Minibinder variants against a bacterial chemoreceptor zinc-binding domain

A phenylalanine on one of the target's helices marks this site, with a second phenylalanine a turn further along. The target is a bacterial chemoreceptor zinc-binding domain-containing protein, possibly a single domain of it, and the binder is a helical miniprotein of 94 residues. All structures here are predictions, and the binding outcomes are computed from their interfaces rather than measured.

Target: MNDSEKKEKINAAISAHFAWFGRIKNAIATGKSEFNPDVVKADSKCEFGQWIYSDMRGMCPNEKVFQDIRTTHAEFHKLASEALSMALSGQQAAATNEIAPSGKLTILSGKLVLLLRQL

Starting design: MDELLRRLLEIIDFIVENLDPENPYILRLFGAMMIGYVMKDASALRDVIRSFERVEEEFEGNPDREEILRRFKRKVEDFLEVLEEEIRRAEENQ

Here is the predicted structure of the unmutated complex.
Amino acid sequence: MNDSEKKEKINAAISAHFAWFGRIKNAIATGKSEFNPDVVKADSKCEFGQWIYSDMRGMCPNEKVFQDIRTTHAEFHKLASEALSMALSGQQAAATNEIAPSGKLTILSGKLVLLLRQL
Amino acid sequence: MDELLRRLLEIIDFIVENLDPENPYILRLFGAMMIGYVMKDASALRDVIRSFERVEEEFEGNPDREEILRRFKRKVEDFLEVLEEEIRRAEENQ
């Protein structure tokens, strides 16, 4: 994978994961979503997850960076699933707390983005 | 790529090259910028910027680190200005 392809995949991953905040916000507002939390929980289903579990390990500067990316991404999907589930089950205040500026999902997103810039 | 996302990515690169990306305050500030961008809401970013003096105190007496921090603060403030303009435009279109 050349540098241009790598940058494109990283930017796409960032954009795709940022989109979850809008999706969860919409689910909070409407009580509905086209996304199933059980499917969202699976970190291997998105394009970025497919990349993690294929060739990303060899592209990282060391094993620690790879494992930090993998685990942070997996926890992001877990928390996004939980926030979506809360929004769909009438727990709008709890869901809102997860996507707040100091919320758990927001902190994980920041960590993931900063880790991705090390590739 | 939109203007805010481009600025956000440039600030990320600045953090990685010049600052400690594991610093809790840097992470809070970056998180506030992300949420401001995604949610089109500048309030958290304004609040975090107000406490920037605490970070500056950590680097007091180190002129090279103080200059890096001044450059970082300018980038964050410029990001806030663009964010606030986009929010005003979005409100005018509603």

The phenylalanines are the target's Phe18 and Phe21. The site also takes in a loop carrying Ala100 and Pro101 and a helical stretch from Thr106 to Gln118. Every substitution is made in the binder, on the running best. Initially that is the starting design, which the prediction cannot place reliably on the target.

Variant 1 combines L5F, M34I, I35L and L80I, and scores about level with the start. These exchanges in helices 1, 2 and 4 swap one hydrophobic side chain for another. The binder's placement stays uncertain, so no contacts can be compared.

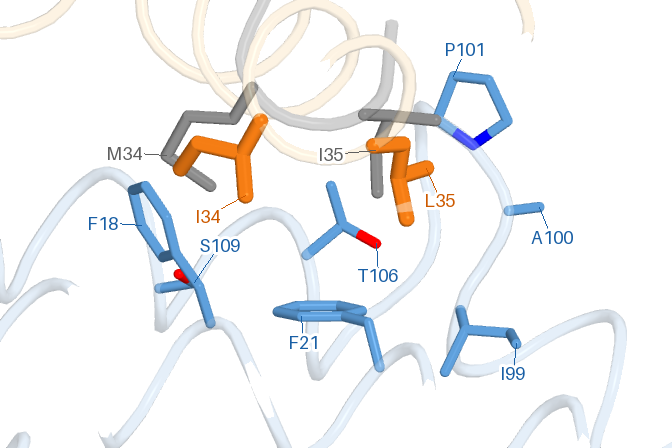
I35L and M34I near the target's Phe18, Phe21 and Thr106, with old side chains gray, new ones orange and target residues blue. Only one of the repeated predictions is pictured each time, with dashes for its possible hydrogen bonds; the text goes by what most predictions agree on, which may be fewer bonds.

Variant 2 carries L27E and I35L, and the prediction hardly moves. Even a negative charge in place of a leucine in helix 2 leaves the binder without a settled position.

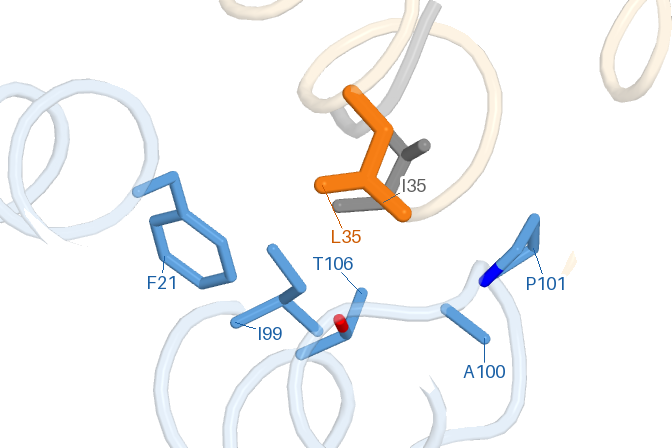
I35L with the target's Phe21, Pro101 and Thr106.

Variant 3, Y37H, comes out neither ahead nor behind. A smaller, more polar ring in helix 2 brings no dependable docking, and the start remains the running best.

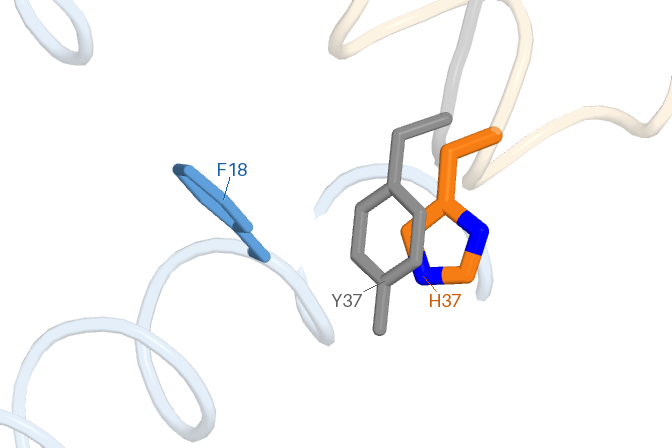
Y37H beside the target's Phe18.

Variant 4, D13Q, scores below the start. It removes a negative charge from helix 1, but neither design docks convincingly, so contacts cannot account for the drop.

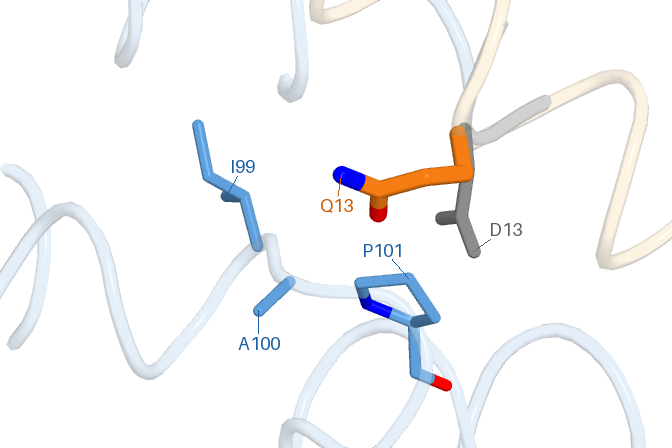
D13Q with the target's Ile99, Ala100 and Pro101, the old binder overlaid on the new pose.

Variant 5 makes L27I, with essentially no change in the prediction. Moving the branch of this helix 2 side chain leaves the binding mode unresolved.

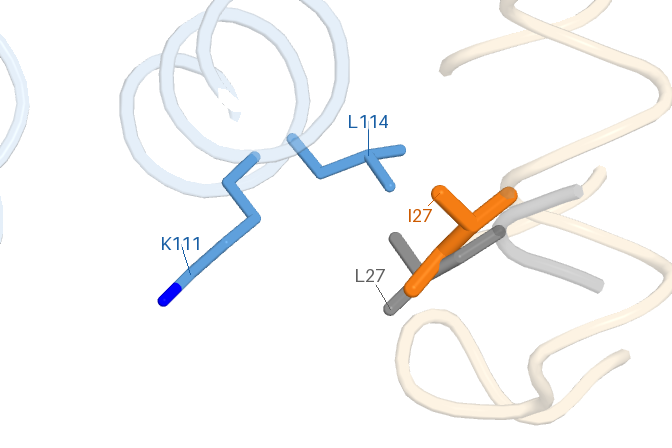
L27I with the target's Lys111 and Leu114.

Variant 6, G31N, comes out far ahead in the prediction and becomes the running best. The binder now has a well-defined position, in which Asn31 of helix 2 grazes the target's Thr106, Ile107 and Gly110. Such light contact hardly explains so large a gain. Glycine makes helices flexible, so replacing it may steady helix 2 and help its other side chains meet the target together.

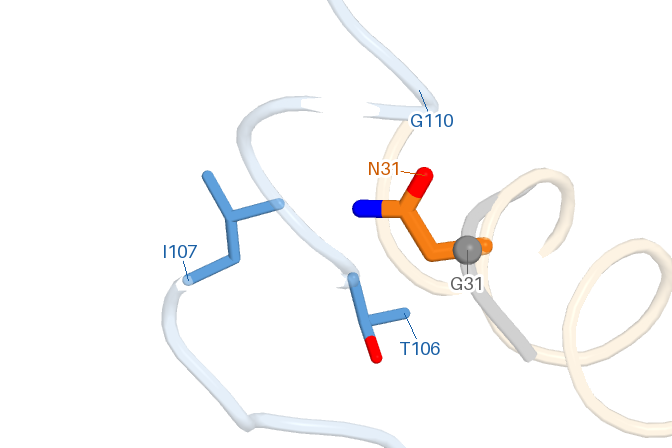
G31N with the target's Thr106, Ile107 and Gly110.

Variant 7 makes I35L alone, and the modelled interface deteriorates. The binder's Ile35, in helix 2, lies against the target's Phe21, Pro101 and Thr106. Leucine keeps the ring contacts but loses Thr106. Isoleucine branches closer to the backbone, which may fit this spot better in the present design.

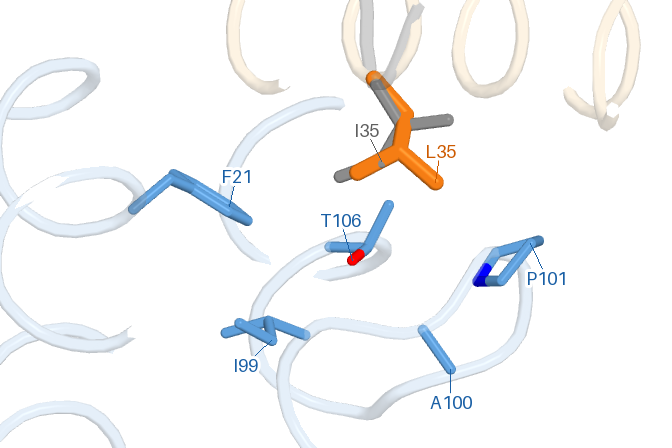
I35L among the target's Phe21, Pro101 and Thr106.

Variant 8, M39F, is predicted to weaken binding. The binder's Met39, further along helix 2, rests on the target's Lys25 and Ile99. Phenylalanine keeps both and reaches Phe21, while the binder's Asn31 settles against Thr106. The added contacts do not explain the loss, though a rigid ring may be harder to accommodate than flexible methionine.

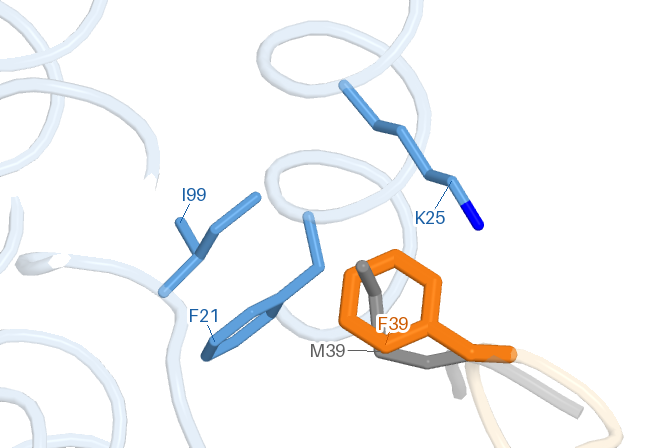
M39F with the target's Phe21, Lys25 and Ile99.

Variant 9, Y37F, scores far below the running best. The binder's Tyr37 leans on the target's Phe18, and with phenylalanine there the complex is no longer reliably defined. Only a hydroxyl is removed, and the ring contact alone does not explain why that costs so much.

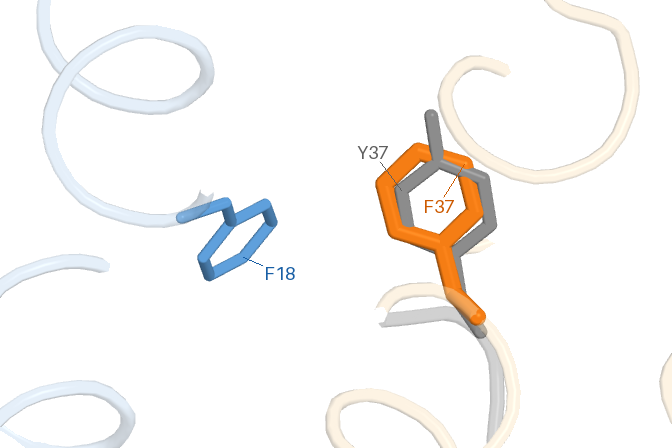
Y37F next to the target's Phe18.

Variant 10, I12W, falls far behind in the prediction. Ile12 of the binder's helix 1 nestles against the target's Leu114 and Arg117, and with tryptophan the docking becomes uncertain. The large indole ring probably does not fit between the helices.

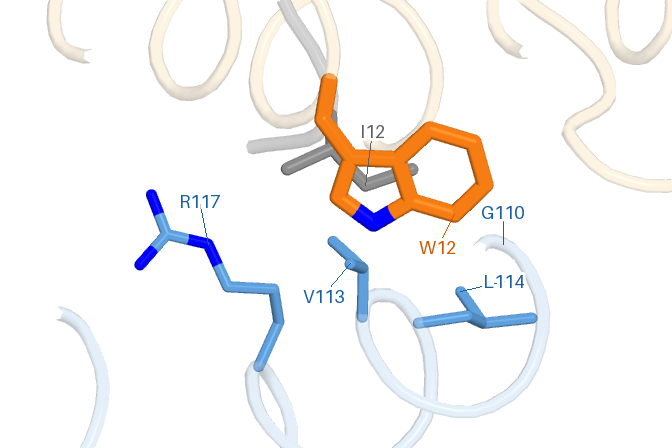
I12W with the target's Val113, Leu114 and Arg117.

Variant 11 pairs F30V with S51A, and the modelled interface improves. In helix 2, the binder's Phe30 lay on the target's Val113, whereas Val30 only skims Gly110. Position 51, in helix 3, has no consistent target contact in either form. The binder's Asn31 closes on Thr106, and its Met39 trades Lys25 for Phe21. Less bulk may let helix 2 sit closer, and alanine may stabilize helix 3, but the effects cannot be separated. Both substitutions are carried forward.

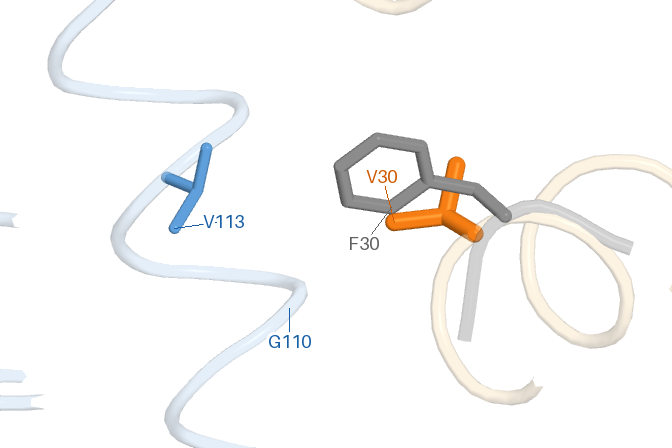
F30V with the target's Gly110 and Val113.

Variant 12 applies I35L to this design and roughly ties with it. Leucine keeps the target's Phe21, Pro101 and Thr106 but loses Ala100, and the binder's Met34 loses the target's Gly110. Retaining Thr106 may be why leucine is tolerated this time. Ile35 stays in the running best.

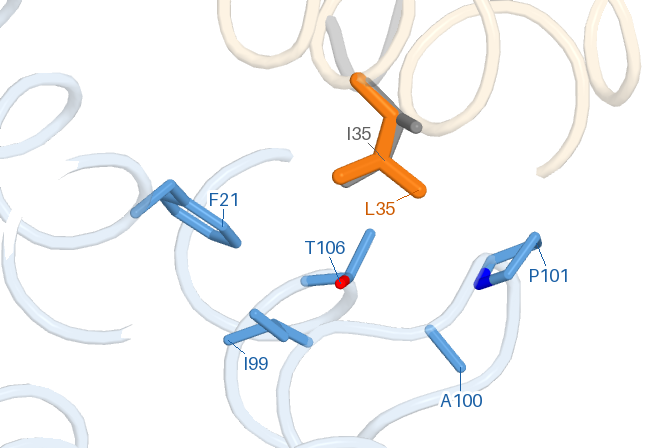
I35L with the target's Phe21, Ala100, Pro101 and Thr106.

Variant 13 combines I12M, I35Y, M39Y and A44V, and is predicted to weaken binding greatly. The binder's Met12 preserves the contacts with the target's Val113, Leu114 and Arg117, and Val44 in helix 3 stays on Pro101. The tyrosines change more: Tyr35 keeps Ala100 and Pro101 but leaves Phe21 and Thr106, while Tyr39 exchanges Phe21 and Ile99 for Lys25. New contacts from the binder's Ile15, Val30 and Asn31 do not compensate. Bulky rings with polar tips may suit the hydrophobic patch around Phe21 poorly, although no single substitution can be blamed.

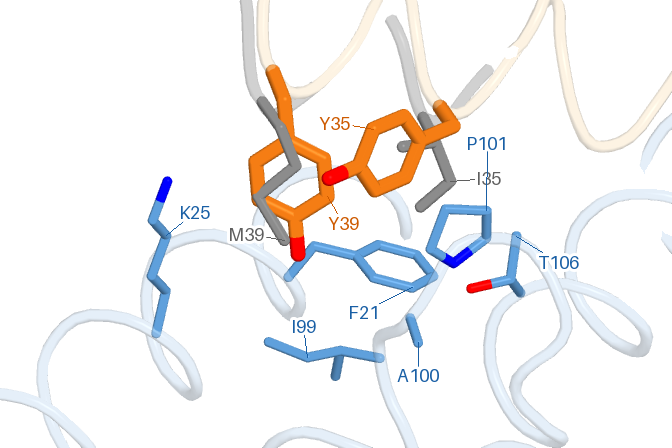
I35Y and M39Y with the target's Phe21, Lys25, Ile99 and Pro101.

Variant 14 brings together I12F, D13E, V30A and M39R, and the modelled interface deteriorates sharply. No trustworthy docking remains. In the running best, the binder's Asp13 forms a salt bridge with the target's Arg117, which a longer glutamate might shift. Phe12 could crowd the target's Leu114, Ala30 shortens a side chain already scarcely reaching Gly110, and Arg39 puts a positive charge by Phe21 and Ile99, near Lys25. Any of these could contribute.

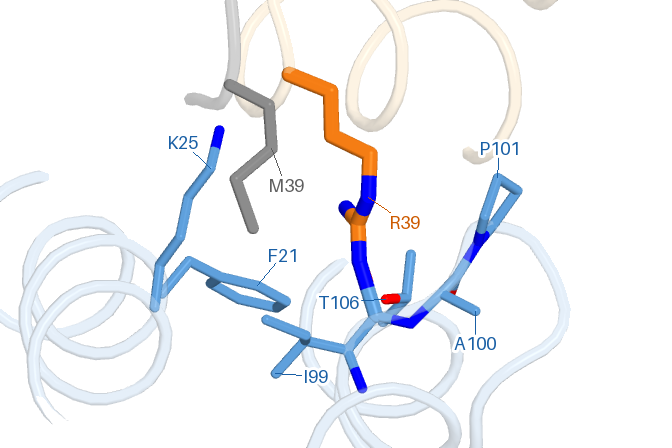
M39R with the target's Phe21, Lys25 and Ile99.

Variant 15 makes I12W on the current running best and scores far below it. Isoleucine's fit against the target's Val113, Leu114 and Arg117 gives way to an unresolved complex. The same result in a second background supports a size limit at this position.

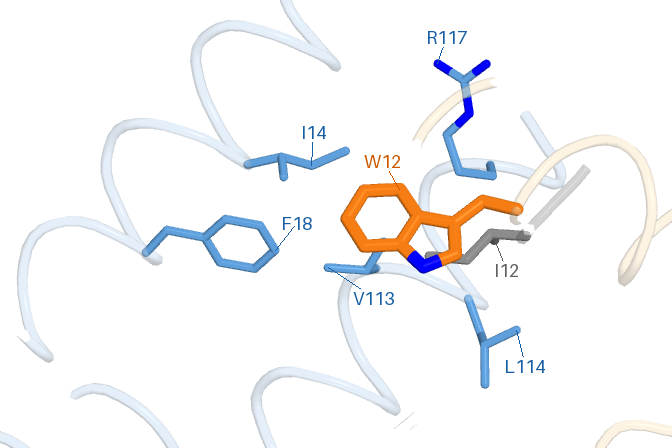
I12W with the target's Val113, Leu114 and Arg117, the variant overlaid on the earlier design's pose.

Variant 16 carries L8F, N23D, M34I and E91Q, and is predicted to strengthen binding. In helix 1, the binder's Leu8 met only the target's Phe18, while Phe8 spans Phe18 and Val113. In helix 2, Ile34 keeps Phe18 and Ser109 but gives up methionine's reach to Thr106 and Gly110. Loop position 23 and helix 4 position 91 make no lasting target contact before or after. The binder's Ile15 and Pro21 gain the target's Leu114, and its Leu5 leaves Phe18. The new ring plausibly fills hydrophobic space beside Phe18, but credit belongs to the whole set, which becomes the running best.

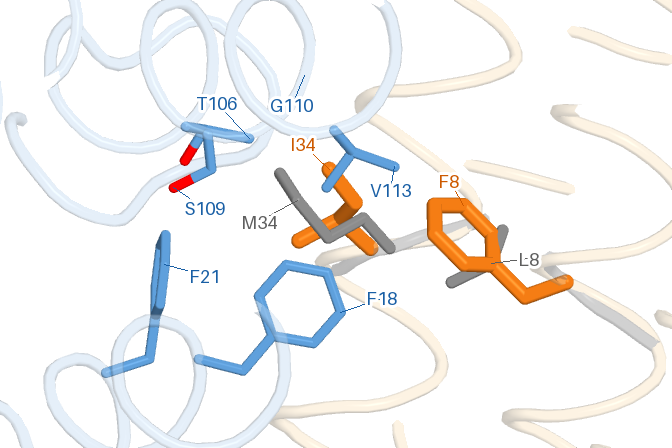
M34I and L8F with the target's Phe18, Ser109 and Val113.

Variant 17 pairs Y37V with M39F and comes out about even. Val37 still touches the target's Phe18, and Phe39 meets Phe21, Lys25 and Ile99, just as methionine does in the running best. The binder's Leu5, Asn31 and Ile34 gain Phe18, Ile107 and Thr106 respectively, while its Ile35 loses Phe21. Position 37 therefore needs neither a ring nor a hydroxyl in this combination, which leaves the Y37F result unexplained. Neither substitution is kept.

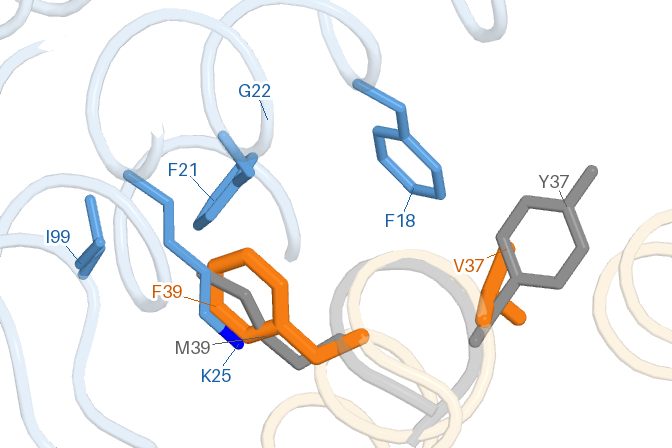
M39F and Y37V with the target's Phe18, Phe21, Lys25 and Ile99.

Variant 18 combines I12A with I35L, and predicted binding is little changed. The binder's Ala12 retains the target's Arg117 but no longer reaches Val113 or Leu114. Leu35 preserves all of isoleucine's contacts, and the binder's Val30 picks up Leu114, perhaps offsetting the loss. Position 12 seems to tolerate shrinking better than enlargement. The running best stands.

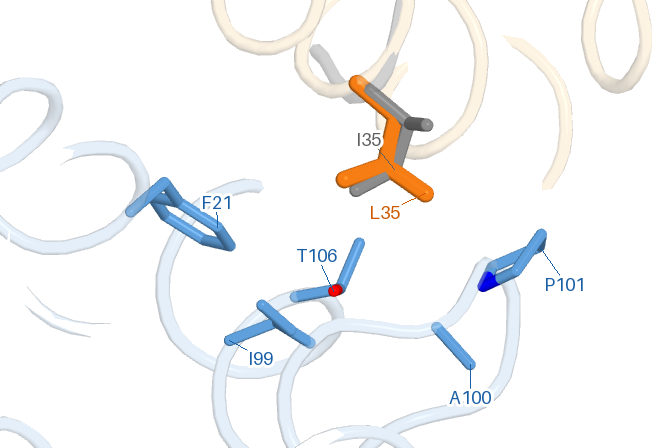
I35L with the target's Phe21, Ala100, Pro101 and Thr106.

The best design overall is variant 16, which carries L8F, N23D, F30V, G31N, M34I, S51A and E91Q. It scores far above the start, and its interface is predicted with confidence.

Final design: MDELLRRFLEIIDFIVENLDPEDPYILRLVNAMIIGYVMKDASALRDVIRAFERVEEEFEGNPDREEILRRFKRKVEDFLEVLEEEIRRAQENQ

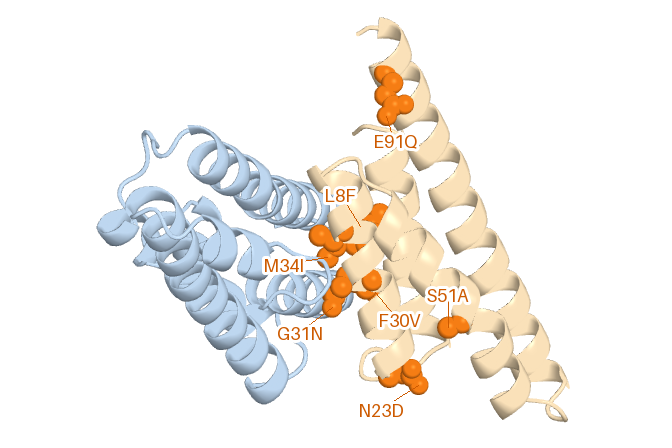
The final complex, with the target pale blue, the binder pale orange and side chains that differ from the start as orange spheres.

Against this target, the predictions favor a mostly hydrophobic face formed by two helices. The target's Phe18 is surrounded by the binder's Phe8, Ile34, Tyr37 and Val38. The patch formed by the target's Phe21, Ile99 and the adjoining loop takes aliphatic side chains: isoleucine at binder position 35, with leucine sometimes as good, and flexible methionine at 39, supported by Val38 and Ala44. Near the target's Thr106 and Gly110, asparagine is strongly preferred to glycine at binder position 31, and valine at 30 belongs to a favored pair of substitutions.

Along the target's Val113, Leu114 and Arg117, the predictions favor a modest nonpolar side chain such as isoleucine at binder position 12, with Asp13 beside it pairing with Arg117. The binder's Ile15 and Pro21 add cover for Leu114.

The clearest substitutions to avoid are tryptophan at binder position 12 and phenylalanine at 37. Phenylalanine at 39 brings no predicted gain. Phenylalanine at 12, tyrosine at 35 or 39 and arginine at 39 are also suspect, though each appears only among other substitutions.